# Mutating a helical minibinder against a Hymenobacter lipocalin-like protein

A tyrosine, with its broad ring and hydrogen-bonding hydroxyl, sat among the strands and loops of the site on the target, a lipocalin-like domain-containing protein from Hymenobacter. The binder was a 65-residue helical miniprotein. Every structure and binding outcome described here was computed, and none was measured.

Target sequence: MTDLTSLYDVNLPALAATQLLGPWRIVQLRAAPAAEPLWGEATHLHLDADTLRLQSNDSPPLSGTWHLQRHAQLGQPFLVLHLPDGSAQALITRLRRSPDGSVRQMVLYFQSGLELQLTHP

Starting binder sequence: LKKILKIIKKKFKKVLKYLEERRKKKKEEEESEEVEEEINEMIEKVLRFFWSLFWIYENIIKALQ

Here is the predicted structure of the unmutated complex.
Amino acid sequence: MTDLTSLYDVNLPALAATQLLGPWRIVQLRAAPAAEPLWGEATHLHLDADTLRLQSNDSPPLSGTWHLQRHAQLGQPFLVLHLPDGSAQALITRLRRSPDGSVRQMVLYFQSGLELQLTHP
Amino acid sequence: LKKILKIIKKKFKKVLKYLEERRKKKKEEEESEEVEEEINEMIEKVLRFFWSLFWIYENIIKALQ
Repeated sequence: MTDLTSLYDVNLPALAATQLLGPWRIVQLRAAPAAEPLWGEATHLHLDADTLRLQSNDSPPLSGTWHLQRHAQLGQPFLVLHLPDGSAQALITRLRRSPDGSVRQMVLYFQSGLELQLTHP
Repeated sequence: LKKILKIIKKKFKKVLKYLEERRKKKKEEEESEEVEEEINEMIEKVLRFFWSLFWIYENIIKALQ
């Protein structure tokens, strides 16, 4: 029996910010050598048009802003995230979706070396 | 410093072009999904490497200002 969903890779150079909207569940975190305490407890990242919410297990949710930008040298999209404790930048290294778009997977690679794997829903 | 940036850009573009052409060729040959996934993983690693390298370059530039 084949998988109920088959995911295909999105063409990242042509990515539109609207393709990133919605709730994202953080399913895996691989820490860089330096600790990332904010992201270590995070469970969900909610992206709206220009606002984000970071939901955590035992902490109140944090609100901030986000923007999609393209790296001048790589030509690839990355996220600029602004949170109350500071800003972070993360390269989008993979984005996969089902044919109908109901299931999506994203990998973010932060400049700190933190990697997040996220799913929608 | 601009000479170093030019070298980094040239190497990045050459490696990425090679992998994208290999991915296109394997897709035209209707190779297995496993081979296509291996090439996608290589592309992901190349992007991470050069993302980090360009960031280091920019930090060096800031430190020299």

In the starting model, the binder's first helix lay against target loop residues Q73 and L74. Its second helix crossed the strands, placing binder W51 and R48 against the tyrosine, target Y109. Each mutant was made from the current lead, the best binder up to that point, and compared with it.

1. Per the model, K9L with E44N probably lowered affinity. In the starting binder, K9 had rested on target Q73, while E44 had hydrogen-bonded to target T93 and lain against R94. The mutant had no reliable docked structure. Asparagine may have been too short to reach the strand, but either mutation could have been responsible.

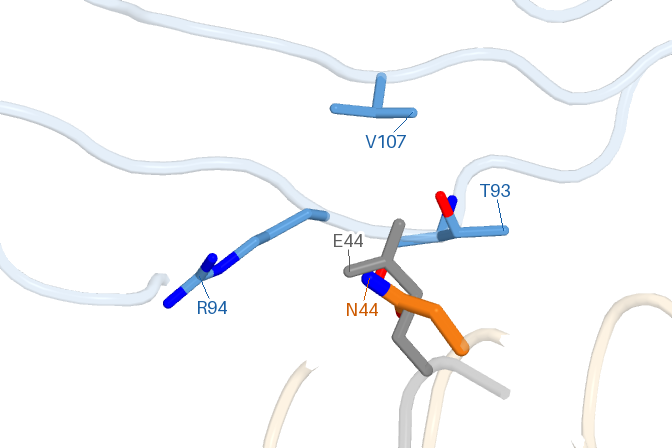
E44N beside target T93, R94 and V107, with the old side chain gray, the new one orange and target residues blue. Only one of the repeated predictions is pictured each time, with dashes for its possible hydrogen bonds; a bond that most other predictions lack is treated as absent in the text.

2. Put simply, S52I with F54W was predicted to make the binder stick far less tightly. On the second helix, S52 had only grazed target Y109, whereas F54 had nestled against target H71, Q73 and L74. Both replacements added bulk, so crowding was possible, but the model could not place the mutant with confidence.

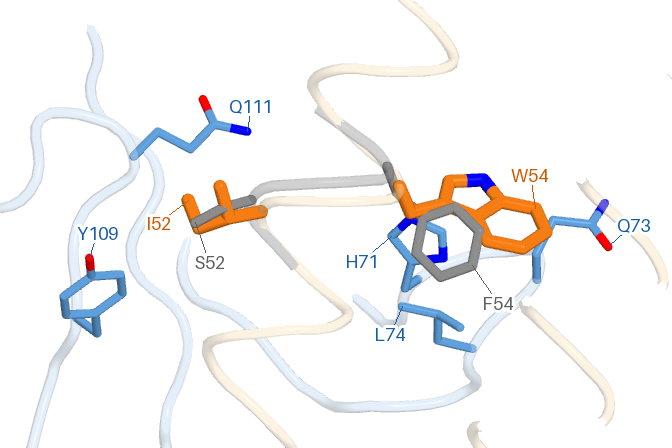
F54W and S52I with target H71, Q73, L74 and Y109.

3. As long as L5K and S52D were included, the binder was expected to outbind the current lead. Lysine kept leucine's contact with target Q73. Aspartate, a good acceptor for a phenolic hydroxyl, turned a glancing contact with target Y109 into packing and a hydrogen bond, and binder L47 gained contact with target T93. The new bond was a plausible cause, although its effect was not isolated. Both mutations were carried forward.

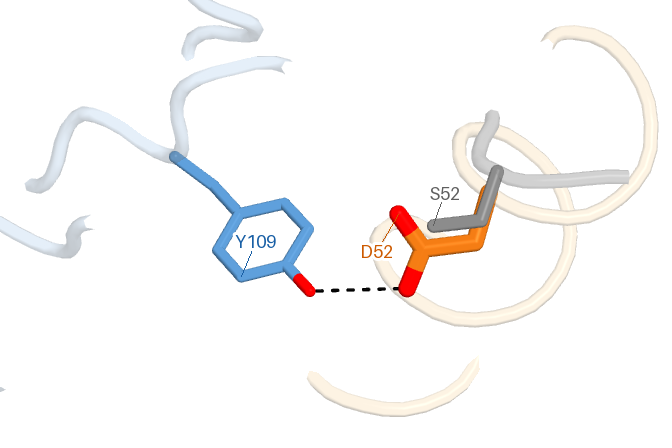
S52D beside target Y109.

4. With K9R and W51Y in place, predicted recognition of the target deteriorated. Arginine only brushed target Q73, where lysine had packed. Tyrosine at binder position 51 still reached target H71, L74, L91, Y109 and Q111, but lost tryptophan's contacts with F78, Q89 and A90. The smaller ring seemed to cover this broad patch less completely.

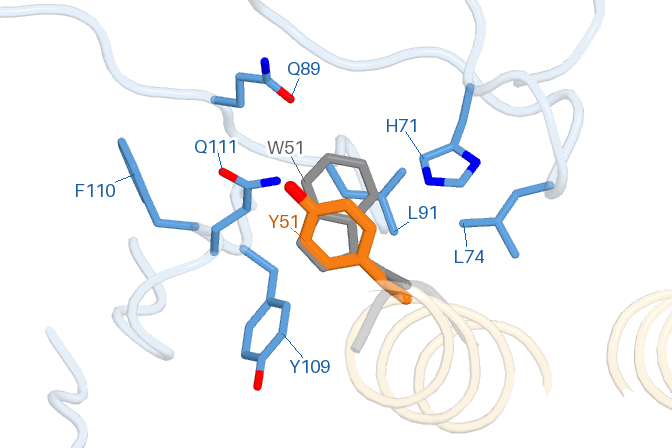
W51Y among target H71, L74, Q89, L91, Y109 and Q111.

5. E44M with W55L probably boosted affinity, according to the model. Methionine preserved glutamate's packing against target T93 and R94 and also reached V107. Its flexible, nonpolar chain may have suited the valine and the hydrocarbon portions of the other side chains. Leucine at binder position 55 touched target Q111, as tryptophan had. This pair was adopted into the current lead.

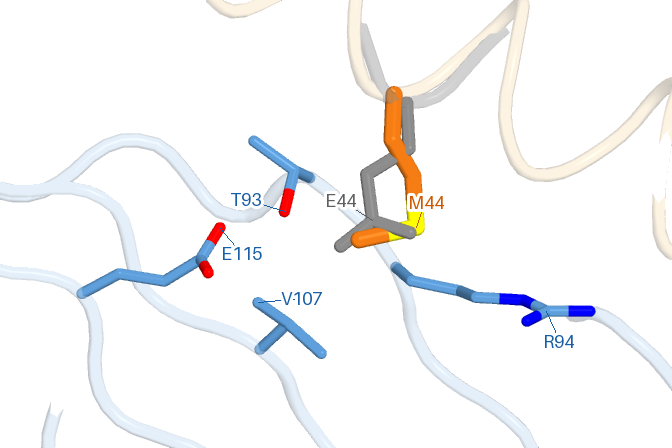
E44M with target T93, R94, V107 and E115.

6. In short, E37Y with M44L gave a much looser predicted hold, and no dependable docked structure emerged. Tyrosine lacked the charge for the salt bridge between binder E37 and target R94. Leucine, although nonpolar, is shorter than methionine and branched, and may have fitted poorly against target T93, R94 and V107. The two effects could not be separated.

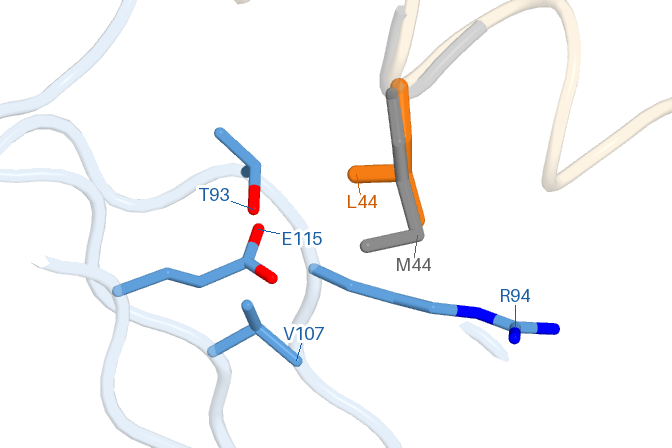
M44L laid onto the earlier design's pose, near target T93, R94 and V107.

7. So long as it carried K9N and R48K, the binder was expected to underperform the current lead. Asparagine still touched target Q73. Lysine retained arginine's packing on target Y109 and its salt bridge to E115, and added contact with T93, while binder L47 lost its own contact with that threonine. Such small shifts did not clearly explain the outcome.

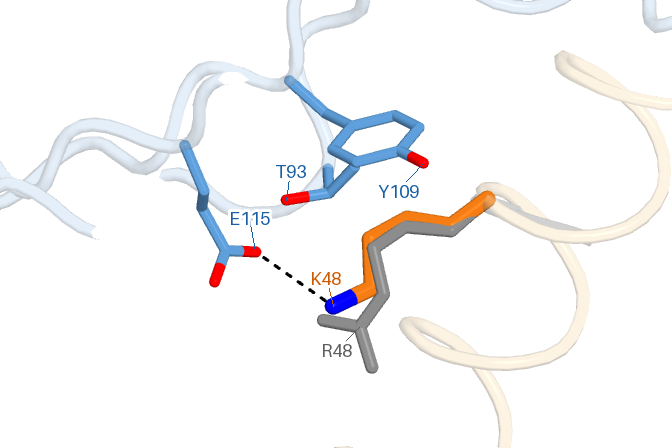
R48K with target T93, Y109 and E115.

8. When N40W and M44H were made, modelled recognition deteriorated sharply. Tryptophan gave up asparagine's hydrogen bond to target D9 and lay against R94 and V107. Histidine hydrogen-bonded to target T93 and E115 but lost methionine's contacts with R94 and V107. The new bonds may not have repaid the cost of shedding water, or the two rings may have fitted awkwardly on neighboring helical turns.

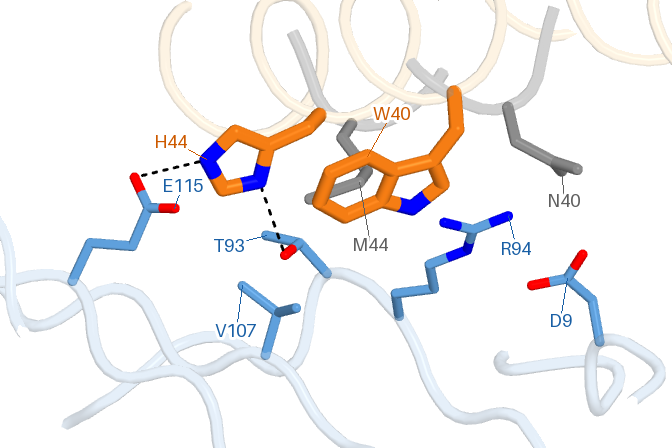
M44H and N40W with target D9, T93, R94, V107 and E115.

9. The model indicated that W51A with F54L probably lowered affinity greatly. Binder W51 had bridged the target's loop around L74 and its strand residues, including F78, L91 and Y109, while F54 had covered H71, Q73 and L74. Removing both rings presumably stripped away much of the buried surface, and the mutant could not be docked convincingly.

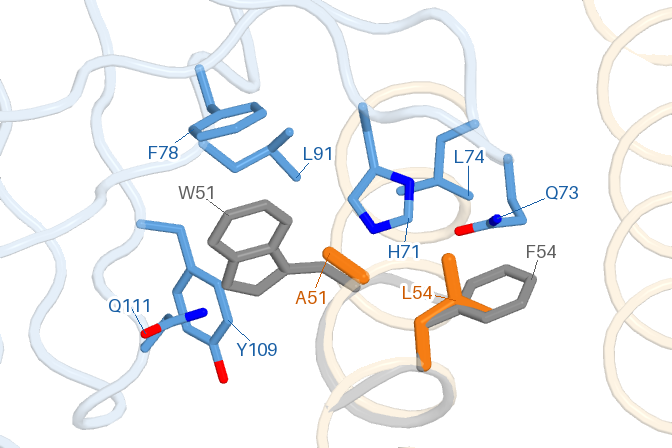
W51A and F54L laid onto the earlier design's pose, near target H71, L74, L91 and Y109.

10. Simply put, N40V with L55W was predicted to leave the binder sticking about as tightly as before. Valine stayed against target R94 but could not keep asparagine's hydrogen bond to D9. The restored tryptophan touched target Q89 as well as Q111, while binder W51 lost contact with Q111. Either the changes mattered little or they offset each other, and the current lead was retained.

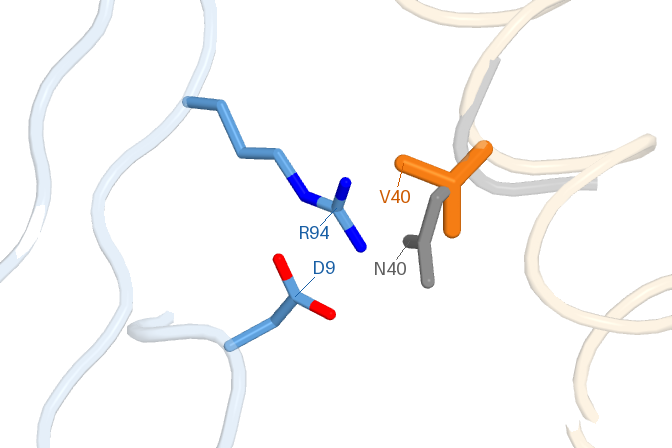
N40V beside target D9 and R94.

11. With K13R and F54M included, the binder was expected to fall far short of the current lead, and its placement became uncertain. On the first helix, K13 had made only fleeting contact with target Q73, and arginine conserved its charge. The likelier cause was therefore methionine, which offered no flat ring to target H71, Q73 and L74.

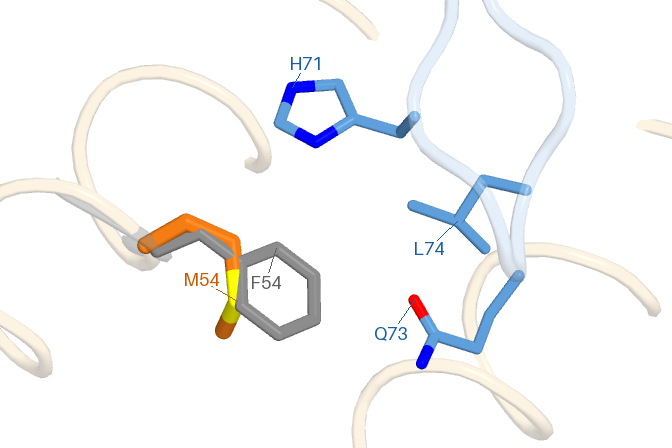
F54M with target H71, Q73 and L74.

12. Once F50S and W51L were introduced, computed recognition declined steeply, leaving no trustworthy binding position. Binder F50 had scarcely touched target L74, though it might have supported the binder's own fold. Leucine preserved the nonpolar character of W51 but was probably too small to span the target surface from L74 to Y109.

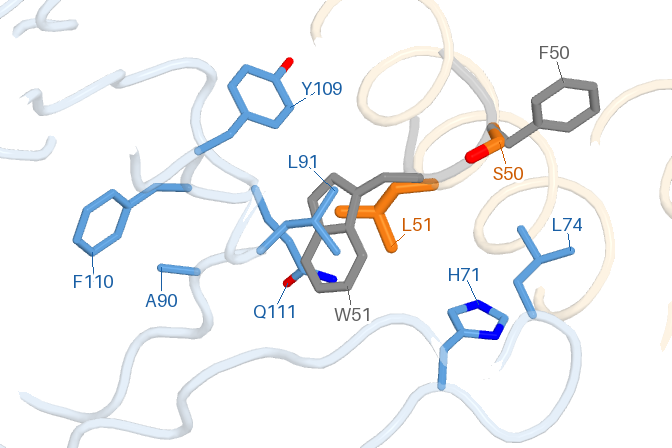
W51L and F50S with target H71, L74, L91 and Y109.

13. Per the model, K5S with N40H probably reduced affinity. The short serine nearly lost lysine's contact with target Q73. Histidine kept the hydrogen bond to target D9 and the packing on R94, and binder E37 gained a salt bridge to target R96. However, binder W51 lost contact with target L74, suggesting that a looser grip on the loop outweighed the gain.

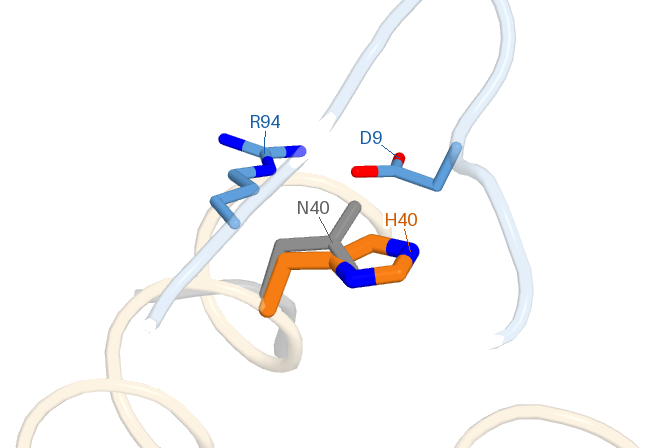
N40H beside target D9 and R94.

14. Put plainly, K5E with F12R made the modelled binder stick much less tightly. Glutamate hardly reached target Q73. Arginine kept phenylalanine's contact with target L74 and added hydrogen bonds to its backbone and to Q76, while binder R23 formed a salt bridge with target D9. Binder W51 again lost L74. Weaker packing on the loop may have contributed, but the contacts did not explain so large a decline.

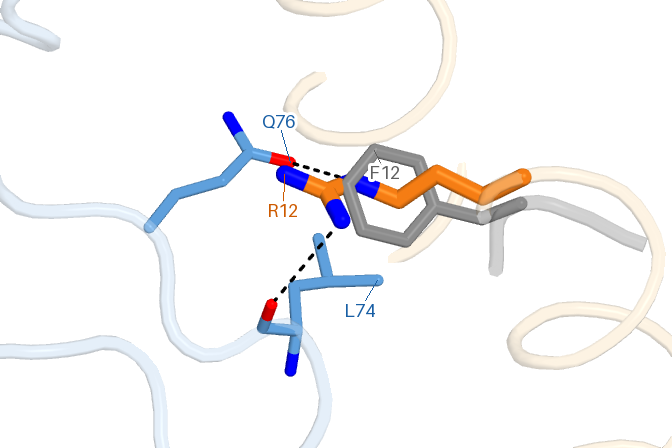
F12R with target L74 and Q76.

15. As long as D52N and F54W were present, the binder was predicted to trail the current lead. Asparagine kept aspartate's hydrogen bond to target Y109, though without the charge. Tryptophan hydrogen-bonded to target H71 but lost phenylalanine's contact with L74. Binder F50 picked up that leucine, while W51 lost it and binder K9 lost target Q73. The larger ring may have disturbed the fit against the loop.

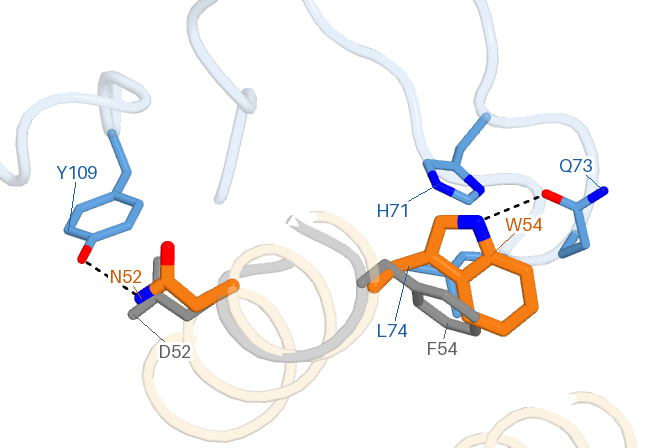
F54W and D52N with target H71, Q73, L74 and Y109.

16. On making R48V and W51I, predicted recognition worsened greatly, and the model found no convincing placement. Valine could not reproduce the salt bridge from binder R48 to target E115, and isoleucine lacked tryptophan's broad face. Both original residues had packed on target Y109. The β-branched replacements might also have weakened the second helix.

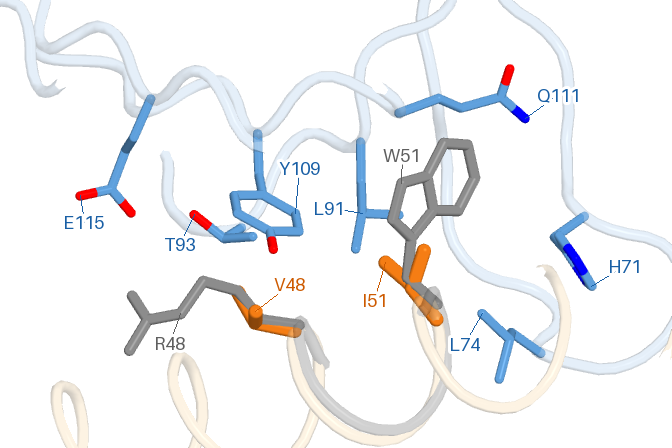
W51I and R48V laid onto the earlier design's pose, near target L91, Y109 and E115.

17. By the model's account, R23V with F54L probably lowered affinity a great deal. Neither arginine nor valine at binder position 23 touched the target consistently. Leucine at position 54 kept no lasting contact where phenylalanine had met target H71, Q73 and L74, and binder N40 came away from target R94. This pointed toward the missing ring, although an effect of R23V could not be excluded.

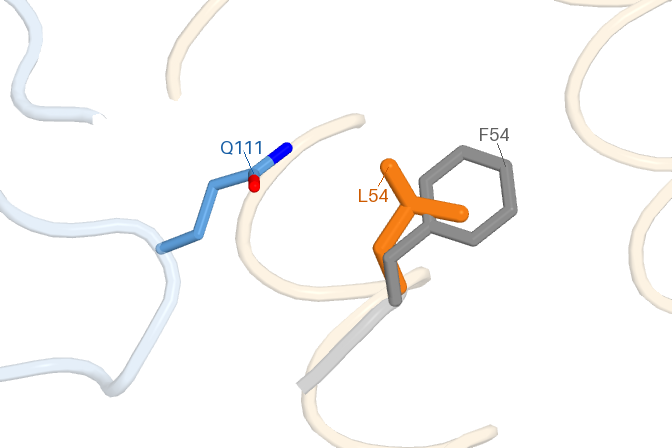
F54L near target Q111, with the old binder laid onto the new pose.

18. In brief, F12Y with N40V was predicted to make the binder stick more tightly. Tyrosine retained a ring against target L74 and added hydrogen bonds to the L74 backbone and Q76. Valine stayed on target R94 but gave up the hydrogen bond to D9, which formed a salt bridge with binder R23. Arginine had made similar bonds in mutant 14, so keeping the ring may have mattered, but the accompanying mutations differed. Both mutations were kept.

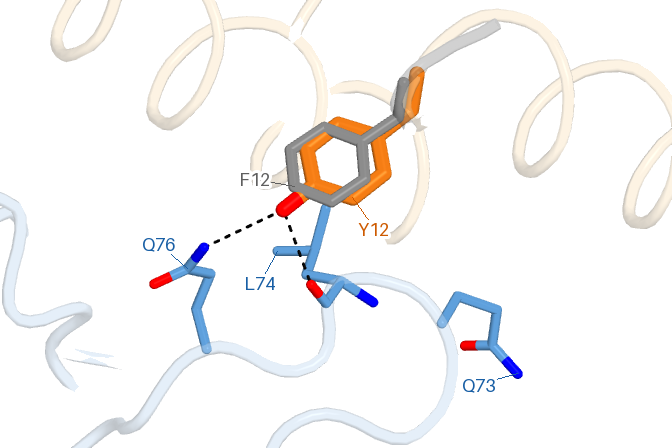
F12Y with target Q73, L74 and Q76.

Mutant 18 was the best design overall, carrying L5K, F12Y, N40V, E44M, S52D and W55L. Its interface was modelled with confidence, and its predicted binding was far better than that of the starting design.

Final binder sequence: LKKIKKIIKKKYKKVLKYLEERRKKKKEEEESEEVEEEIVEMIMKVLRFFWDLFLIYENIIKALQ

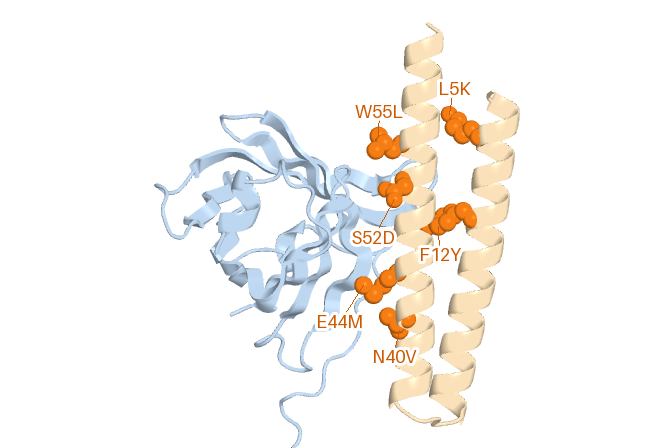
The final complex, with the target pale blue, the binder pale orange and side chains that differ from the start as orange spheres.

Although every mutation was tested as part of a pair, the predictions favored a consistent picture. At the center, this target preferred tryptophan at binder position 51, spanning target L74, F78, L91 and Y109, and phenylalanine at 54 against H71, Q73 and L74. Around them, the favored binder had tyrosine at 12 for target L74 and Q76, flexible nonpolar methionine at 44 for T93, R94 and V107, and aspartate at 52 to hydrogen-bond with Y109. Its salt bridges joined R48 to target E115, E37 to target R94 and R23 to target D9. Lysines at 5 and 9 lay along target Q73, while positions 40 and 55 appeared more tolerant.

The predictions argued against smaller side chains at binder position 51, against leucine, methionine or tryptophan at 54, and against asparagine, leucine or histidine at 44. They also disfavored gaining polar contacts at the expense of packing around target L74.